The starting design was a nanobody of 122 residues, modelled against the large polyvalent protein-associated domain-containing protein from Eubacteriales. Nothing described here was made or tested in a laboratory: structures and binding effects alike are computed. Residues are numbered sequentially along each chain, so the nanobody numbers do not follow an antibody scheme.

Target sequence: MEGMFLPVLSHFQNENIWIASDGKLRYQVSPVTVEKEDGTKEELLIGETWEGPWSREFSEIEAVEEFPMTDDGIEELRAWLILESMDINARPDKSLEENMARREAAIQARKDAENKEEEGN

Starting nanobody sequence: DVQLVESGGGSVQAGGSLRLSCAASGRTSGIKIRAWFRQAPGKEREFVVAIVPSSGYSSYADSVKGRFTISVDNAKDTVYLQMNSLKPEDTAVYYCAAIVLDPDTGDLEVYWGLGTQVTVSS

In the model, the nanobody sat mainly against helical parts of the target between Asp72 and Ala90, with an edge reaching strand residues Glu65 and Phe67. The middle of this surface is greasy (Ala79, Trp80, Ile82, Leu83, Met86), and acids surround it (Asp72, Glu75, Glu76, Glu84, Asp87). The binder's framework residues Phe37 and Phe47 covered Met86, with Phe47 also reaching Asp87 and Ala90. From CDR1, Ile33 met Ile82. In CDR2, Ala50 and Val52 lay over Leu83, Tyr57 reached Glu65, Phe67 and Trp80, Ser54 hydrogen-bonded to Glu76, and Ser59 to Asp87. In CDR3, Ile99 touched Met86, Leu101 lay against Arg78, and Leu108 met Ile82 and the target's first three residues. This design was the first incumbent.

## Round 1: Ile99→Val + Leu101→Met

These two CDR3 edits left the nanobody about as likely to bind as the incumbent, by the model, and the incumbent stayed. Ile99 had rested on the target's Met86, and the slightly smaller Val99 did the same. Leu101 had lain against Arg78, whereas Met101 made only light contact with Glu75 and Arg78. The hydrogen bond from the binder's Ser54 to Glu76 also disappeared. Both replacements were nonpolar like the originals, which probably kept the overall effect small.

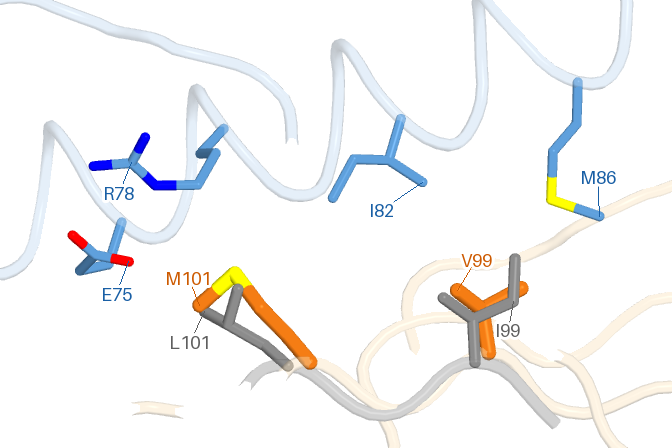
Ile99→Val and Leu101→Met in close-up, with the old side chains gray, the new ones orange and the target's Glu75, Arg78, Ile82 and Met86 blue. In every panel, a dashed line is a polar contact in that particular model; only those that persist from model to model count as bonds in the text.

## Round 2: Asp107→Ser

This single CDR3 edit made no real difference to predicted binding, and the incumbent was kept. Asp107 sat at the margin, lightly touching the target's Met1 and Gly3. Ser107 was smaller and uncharged, and kept only a light touch on Gly3. With so little contact before or after, the position probably had little to contribute.

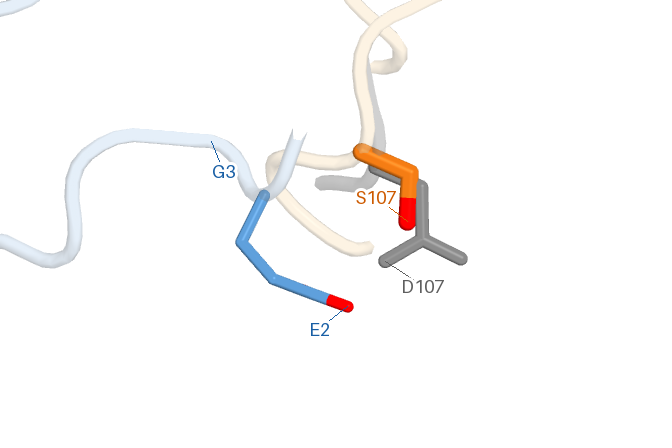
Asp107→Ser beside the target's Glu2 and Gly3.

## Round 3: Ala50→Thr + Ser59→Tyr

With both CDR2 edits in place, the nanobody was far less likely to bind, by the model, and the incumbent stayed. Ala50 had been a small residue over the target's Leu83 and Met86; Ser59 had touched Leu83 and hydrogen-bonded to Asp87. The model could not settle the variant on the target with any confidence, so there are no reliable new contacts to compare. Both new side chains are larger than the old ones, and crowding is a plausible reason, though the pair cannot show which edit did the harm.

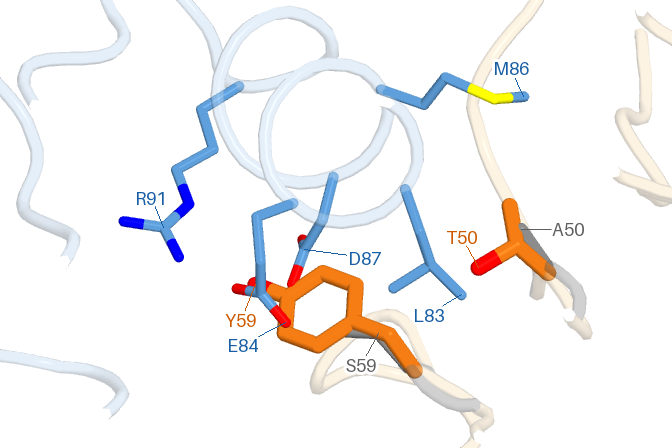
Ala50→Thr and Ser59→Tyr, with the variant laid onto the earlier design's pose, near the target's Leu83, Glu84, Met86, Asp87 and Arg91.

## Round 4: Tyr57→Phe + Ser59→His

This CDR2 pair was less likely to bind than the incumbent, by the model, and was not carried forward. Tyr57 had spanned the target's Glu65, Phe67 and Trp80; Phe57 kept Glu65 and Trp80, gained Leu83 and lost Phe67. His59 still met Leu83 and hydrogen-bonded to both Glu84 and Asp87, where Ser59 had bonded to Asp87 alone. The binder's Phe47 let go of Ala90. On paper the new contacts look at least as rich as the old, so they do not explain the decline, and the two edits were not separated.

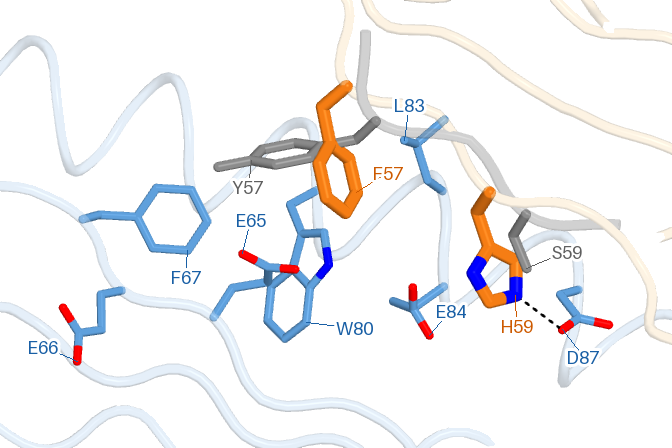
Tyr57→Phe and Ser59→His among the target's Glu65, Glu66, Phe67, Trp80, Leu83, Glu84 and Asp87.

## Round 5: Leu101→Ile

This lone CDR3 edit was more likely to bind, by the model, and became the new incumbent. Leu101 had lain against the target's charged Arg78. Ile101 instead met Ala79 and Ile82, and this move from a charged neighbor to nonpolar ones is the likeliest reason for the gain. Elsewhere, the binder's Tyr57 left Phe67 but gained contact with Leu83 and Glu84, including a hydrogen bond to Glu84.

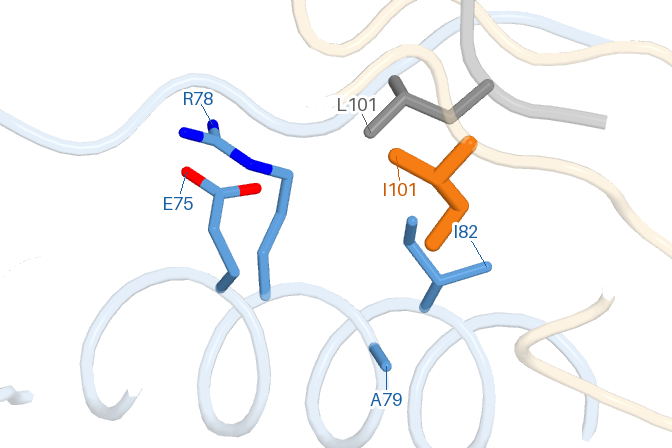
Leu101→Ile near the target's Glu75, Arg78, Ala79 and Ile82.

## Round 6: Ser54→Arg + Leu108→Val

Made on the Ile101 design, this pair was again more likely to bind, by the model, and both edits were carried forward. In CDR2, Ser54 had offered a hydrogen bond to the target's Glu76. Arg54 formed salt bridges with both Asp72 and Glu76. In CDR3, Val108 stayed against Met1, Glu2 and Gly3 but, being smaller, no longer reached Ile82. The binder's Ile33 gained Leu83, while Ser59 lost it. A positive charge facing two acids is the probable source of the improvement, although the edits were not tried apart.

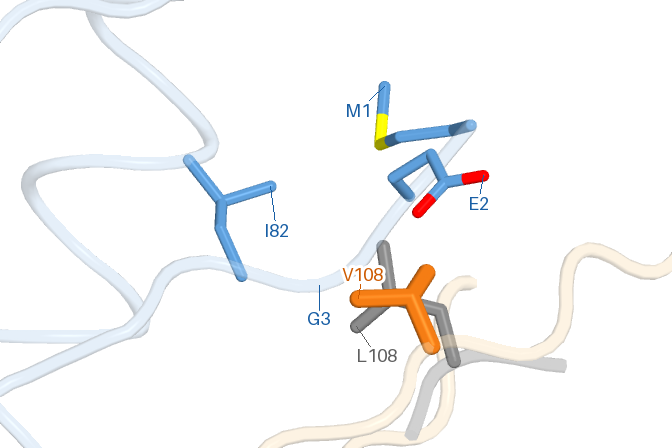
Leu108→Val beside the target's Met1, Glu2, Gly3 and Ile82.

## Round 7: Ala50→Tyr + Gly106→Ser

The result was far less likely to bind, by the model, and the incumbent remained. Ala50, in CDR2, had been resting on the target's Leu83, while Gly106, in CDR3, only brushed Gly3, Met4 and Arg78. Once both were changed, the model gave no dependable placement of the nanobody, and so no trustworthy new contacts. A bulky tyrosine in place of a small alanine at the center of the interface may well have caused a clash, but the serine was present too.

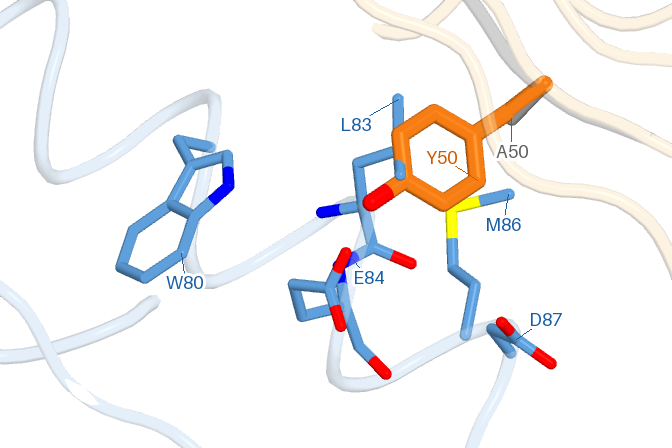
Ala50→Tyr, with the variant laid onto the earlier design's pose, near the target's Trp80, Leu83, Glu84, Met86 and Asp87.

## Round 8: Val52→Leu + Tyr57→Leu

These CDR2 edits together were more likely to bind than the incumbent, by the model, and both were kept. Val52 had made only light contact with the target's Glu76, Ala79 and Leu83; Leu52 sat firmly against Ala79, Trp80 and Leu83. Tyr57 had hydrogen-bonded to Trp80 and Glu84. Leu57 gave up those bonds but covered Glu65, Phe67 and Trp80, and the binder's Ser59 regained Leu83. The larger nonpolar side chain at 52 probably suited this greasy patch better, though the share owed to each edit is unknown.

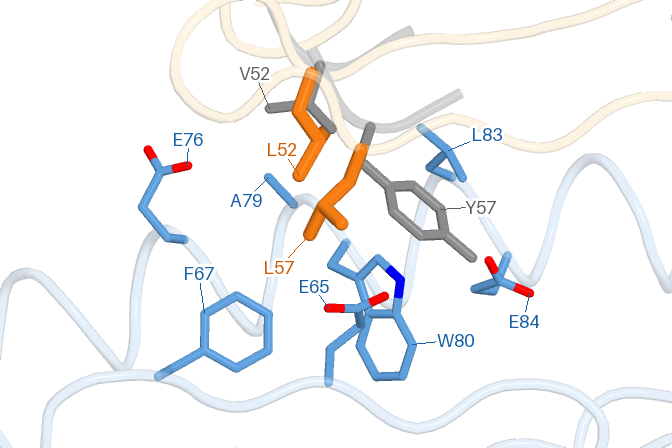
Val52→Leu and Tyr57→Leu against the target's Glu65, Phe67, Glu76, Ala79, Trp80, Leu83 and Glu84.

## Round 9: Ile33→Phe + Thr105→Leu

This combination was far less likely to bind, by the model, so the incumbent stood. Ile33, in CDR1, had nestled against the target's Ala79, Ile82 and Leu83. Phe33 kept Ile82 and picked up Met86, but lost the other two. Contacts around it thinned as well: the binder's Phe47 lost Ala90, Ser59 lost Asp87 and Ile99 lost Met86. Position 105, in CDR3, had no lasting contact with the target in either form. The bulkier phenylalanine probably disturbed its neighbors, but the leucine's part was not tested alone.

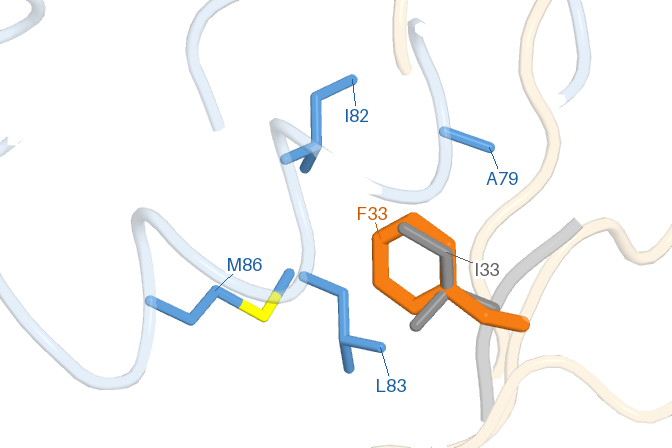
Ile33→Phe among the target's Ala79, Ile82, Leu83 and Met86.

## Round 10: Ile51→Glu + Leu52→Phe

Changing these adjacent CDR2 residues made binding far less likely, by the model, and neither edit was kept. Ile51 had lightly touched the target's Leu83; Glu51 had no lasting contact. Phe52 held on to Ala79 and Trp80 and added Phe67 and Glu76, but gave up Leu83. The whole nanobody also shifted. The binder's Lys32 lost its salt bridge with Glu76, Ile33 left Ile82 and Phe47 left Met86, while Ala35 and Phe37 gained Leu83 and the backbone of Phe47 hydrogen-bonded to Asp87. A new negative charge near a target surface rich in acids was probably unfavorable, but the larger ring at 52 could equally have contributed.

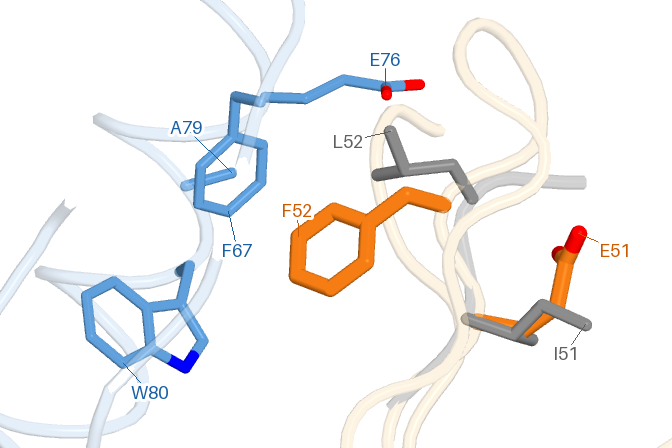
Ile51→Glu and Leu52→Phe, with the old binder laid onto the new pose, near the target's Phe67, Glu76, Ala79 and Trp80.

## Round 11: Leu57→Ile + Asp107→Glu

By the model, this version was neither more nor less likely to bind, and the incumbent was retained. In CDR2, Leu57 had covered the target's Glu65, Phe67 and Trp80; Ile57 kept all but Phe67. In CDR3, position 107 had no steady contact as aspartate or as glutamate. Leucine and isoleucine are alike in size and greasiness, which fits the flat result.

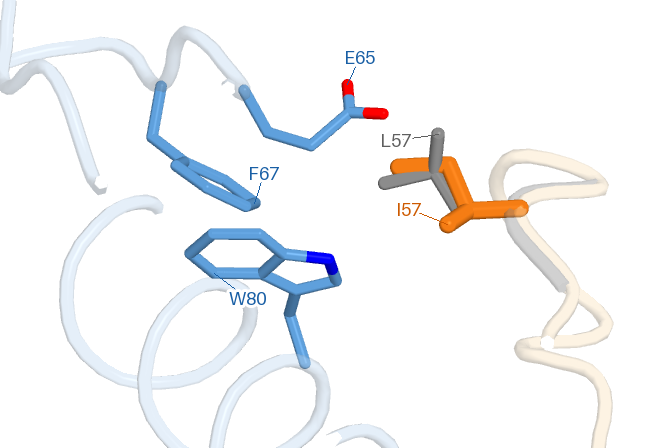
Leu57→Ile, from the pair with Asp107→Glu, near the target's Glu65, Phe67 and Trp80.

## Round 12: Lys32→Asn

This CDR1 edit left predicted binding essentially unchanged, and Lys32 stayed in the incumbent. Lys32 had formed a salt bridge with the target's Glu76 and rested on Ala79. Asn32 lost the bridge and only grazed Ala79. However, the binder's Ser55 now hydrogen-bonded to Glu76 through both its backbone and its side chain, and Leu52 touched Glu76 too. These new contacts may have made up for the lost charge pair; the binder's Phe47 meanwhile lost Ala90.

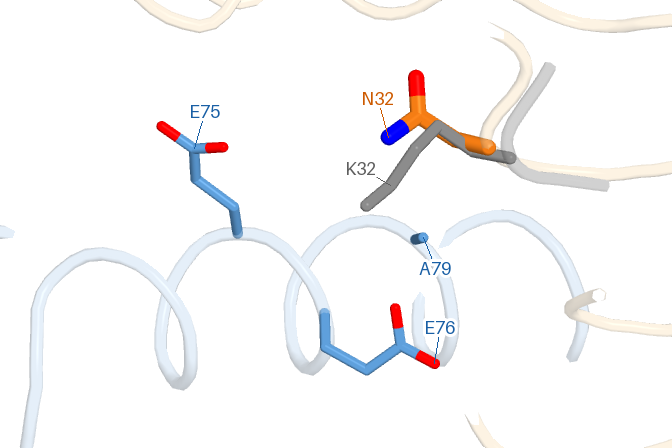
Lys32→Asn beside the target's Glu75, Glu76 and Ala79.

## Round 13: Gly106→Arg

The model found this CDR3 variant about level with the incumbent, which was kept. Gly106 had no steady contact with the target. Arg106 did reach it, lying against Arg78, but that placed two positive charges close together. Their repulsion probably offset whatever the added contact offered. The binder's Ser59 also lost Leu83.

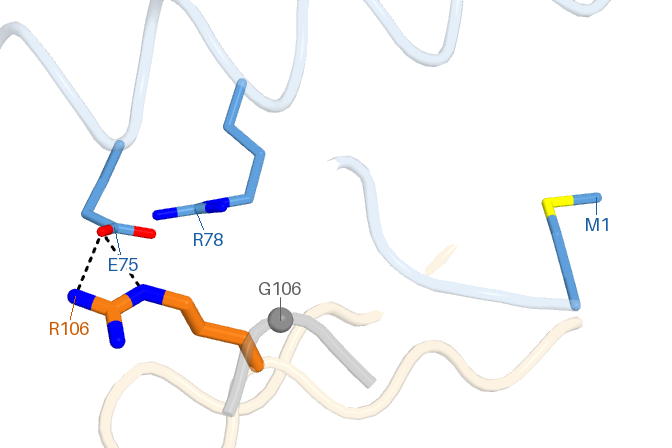
Gly106→Arg near the target's Met1, Glu75 and Arg78.

## Round 14: Leu57→Ile

Tried alone, this CDR2 edit was about as likely to bind as the incumbent, by the model, and Leu57 remained. As in the earlier pair, Ile57 stayed against the target's Glu65 and Trp80 and lost Phe67. The contact with Phe67 therefore seems to matter little, at least when another greasy residue of similar size fills the position.

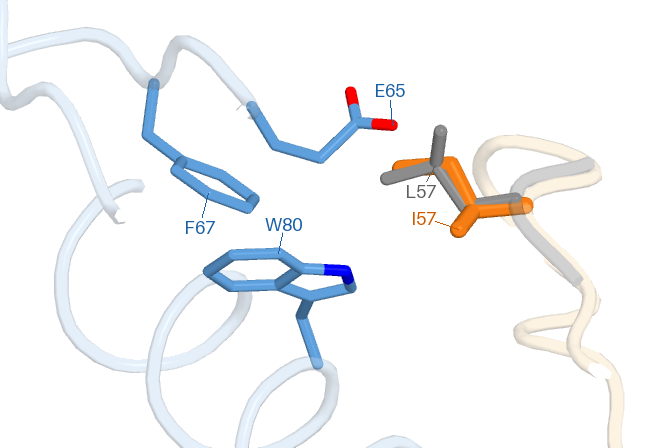
Leu57→Ile on its own, with the target's Glu65, Phe67 and Trp80.

## Round 15: Leu57→Ala + Ser59→Lys

Predicted binding held steady with this CDR2 pair, and the incumbent was not replaced. Ala57 was too short to keep Leu57's contacts with the target's Glu65, Phe67 and Trp80, and just brushed Leu83. Lys59 stayed against Leu83 and Asp87, giving up the hydrogen bond to Asp87 but forming a salt bridge with Glu84. Around them, the binder's Ala50 moved from Leu83 to Met86, and Phe47 lost Asp87. The new charge pair may have paid for the lost greasy contact, but neither edit was examined separately.

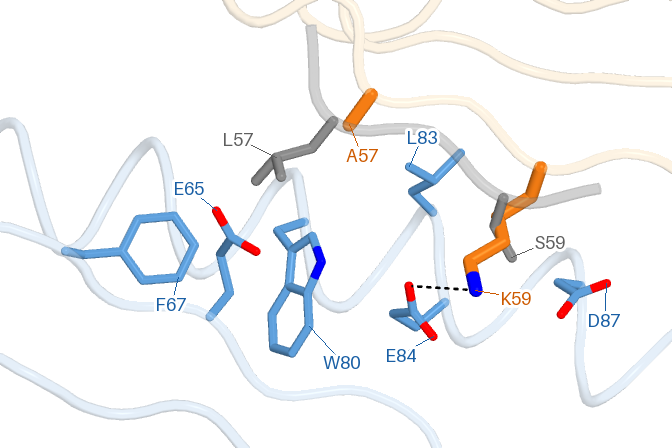
Leu57→Ala and Ser59→Lys among the target's Glu65, Phe67, Trp80, Leu83, Glu84 and Asp87.

## Round 16: Leu57→Ile + Pro103→Lys

This pair too was on a par with the incumbent, by the model, and was not adopted. Ile57 again kept the target's Glu65 and Trp80 without Phe67. In CDR3, Pro103 had only skimmed Glu75, and Lys103 did no more, so the added positive charge gained no firm partner. The binder's Ile33 picked up Met86, with no visible benefit.

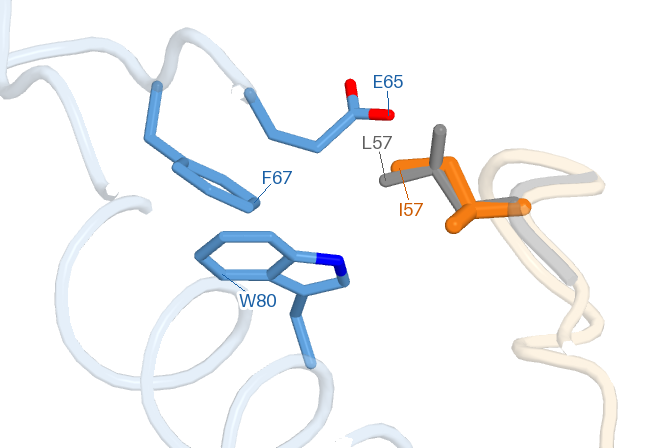
Leu57→Ile, from the pair with Pro103→Lys, near the target's Glu65, Phe67 and Trp80.

## The overall best

The best design was the incumbent set in round 8. It carried Leu52, Arg54, Leu57, Ile101 and Val108, and was far more likely to bind than the starting nanobody, by the model, with a confidently predicted interface.

Final nanobody sequence: DVQLVESGGGSVQAGGSLRLSCAASGRTSGIKIRAWFRQAPGKEREFVVAILPRSGLSSYADSVKGRFTISVDNAKDTVYLQMNSLKPEDTAVYYCAAIVIDPDTGDVEVYWGLGTQVTVSS

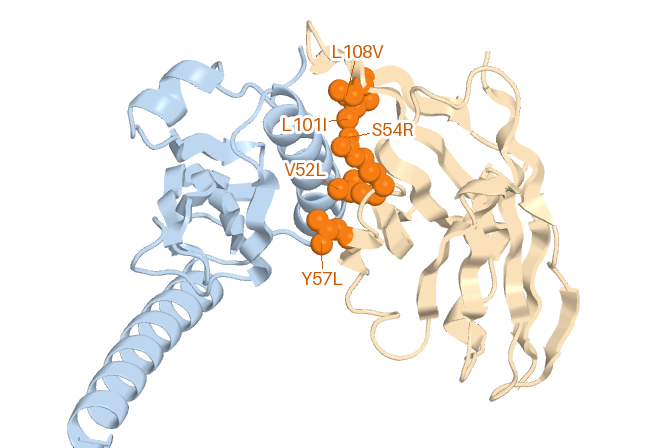
The whole final complex, with the target pale blue, the binder pale orange and the side chains that differ from the start shown as orange spheres.

## What this target wants from a binder

The predictions favor a greasy center with positive charge at its edge. Binder residues Ile33, Leu52 and Ile101 cover the target's Ala79, Ile82 and Leu83, with Leu52 also on Trp80, while Phe37, Phe47 and Ile99 cover Met86. Medium-sized nonpolar side chains suit the first three positions. Isoleucine at 101 has the clearest support, having improved the prediction alone. Phenylalanine at 33 or 52 accompanied large losses, though always with a second edit.

Position 50 appears to want a small residue: both larger replacements coincided with a failed placement, each alongside another change. Position 57 is more forgiving. Leucine and isoleucine were interchangeable there, and even alanine was tolerated when Lys59 came with it. At 59, serine is the safe choice; tyrosine and histidine appeared in weaker pairs, while lysine held level.

Around the rim, the target's acids favor positive charge or hydrogen bonding. Arg54, facing Asp72 and Glu76, is the best-supported example, though it arrived with Val108. Lys32 also pairs with Glu76 but seems replaceable. It is sensible to avoid adding negative charge close to this surface, as with Glu51, and to expect little from positive charge beside the target's Arg78. Changes at 103 and 107, on the fringe of CDR3, had little predicted effect.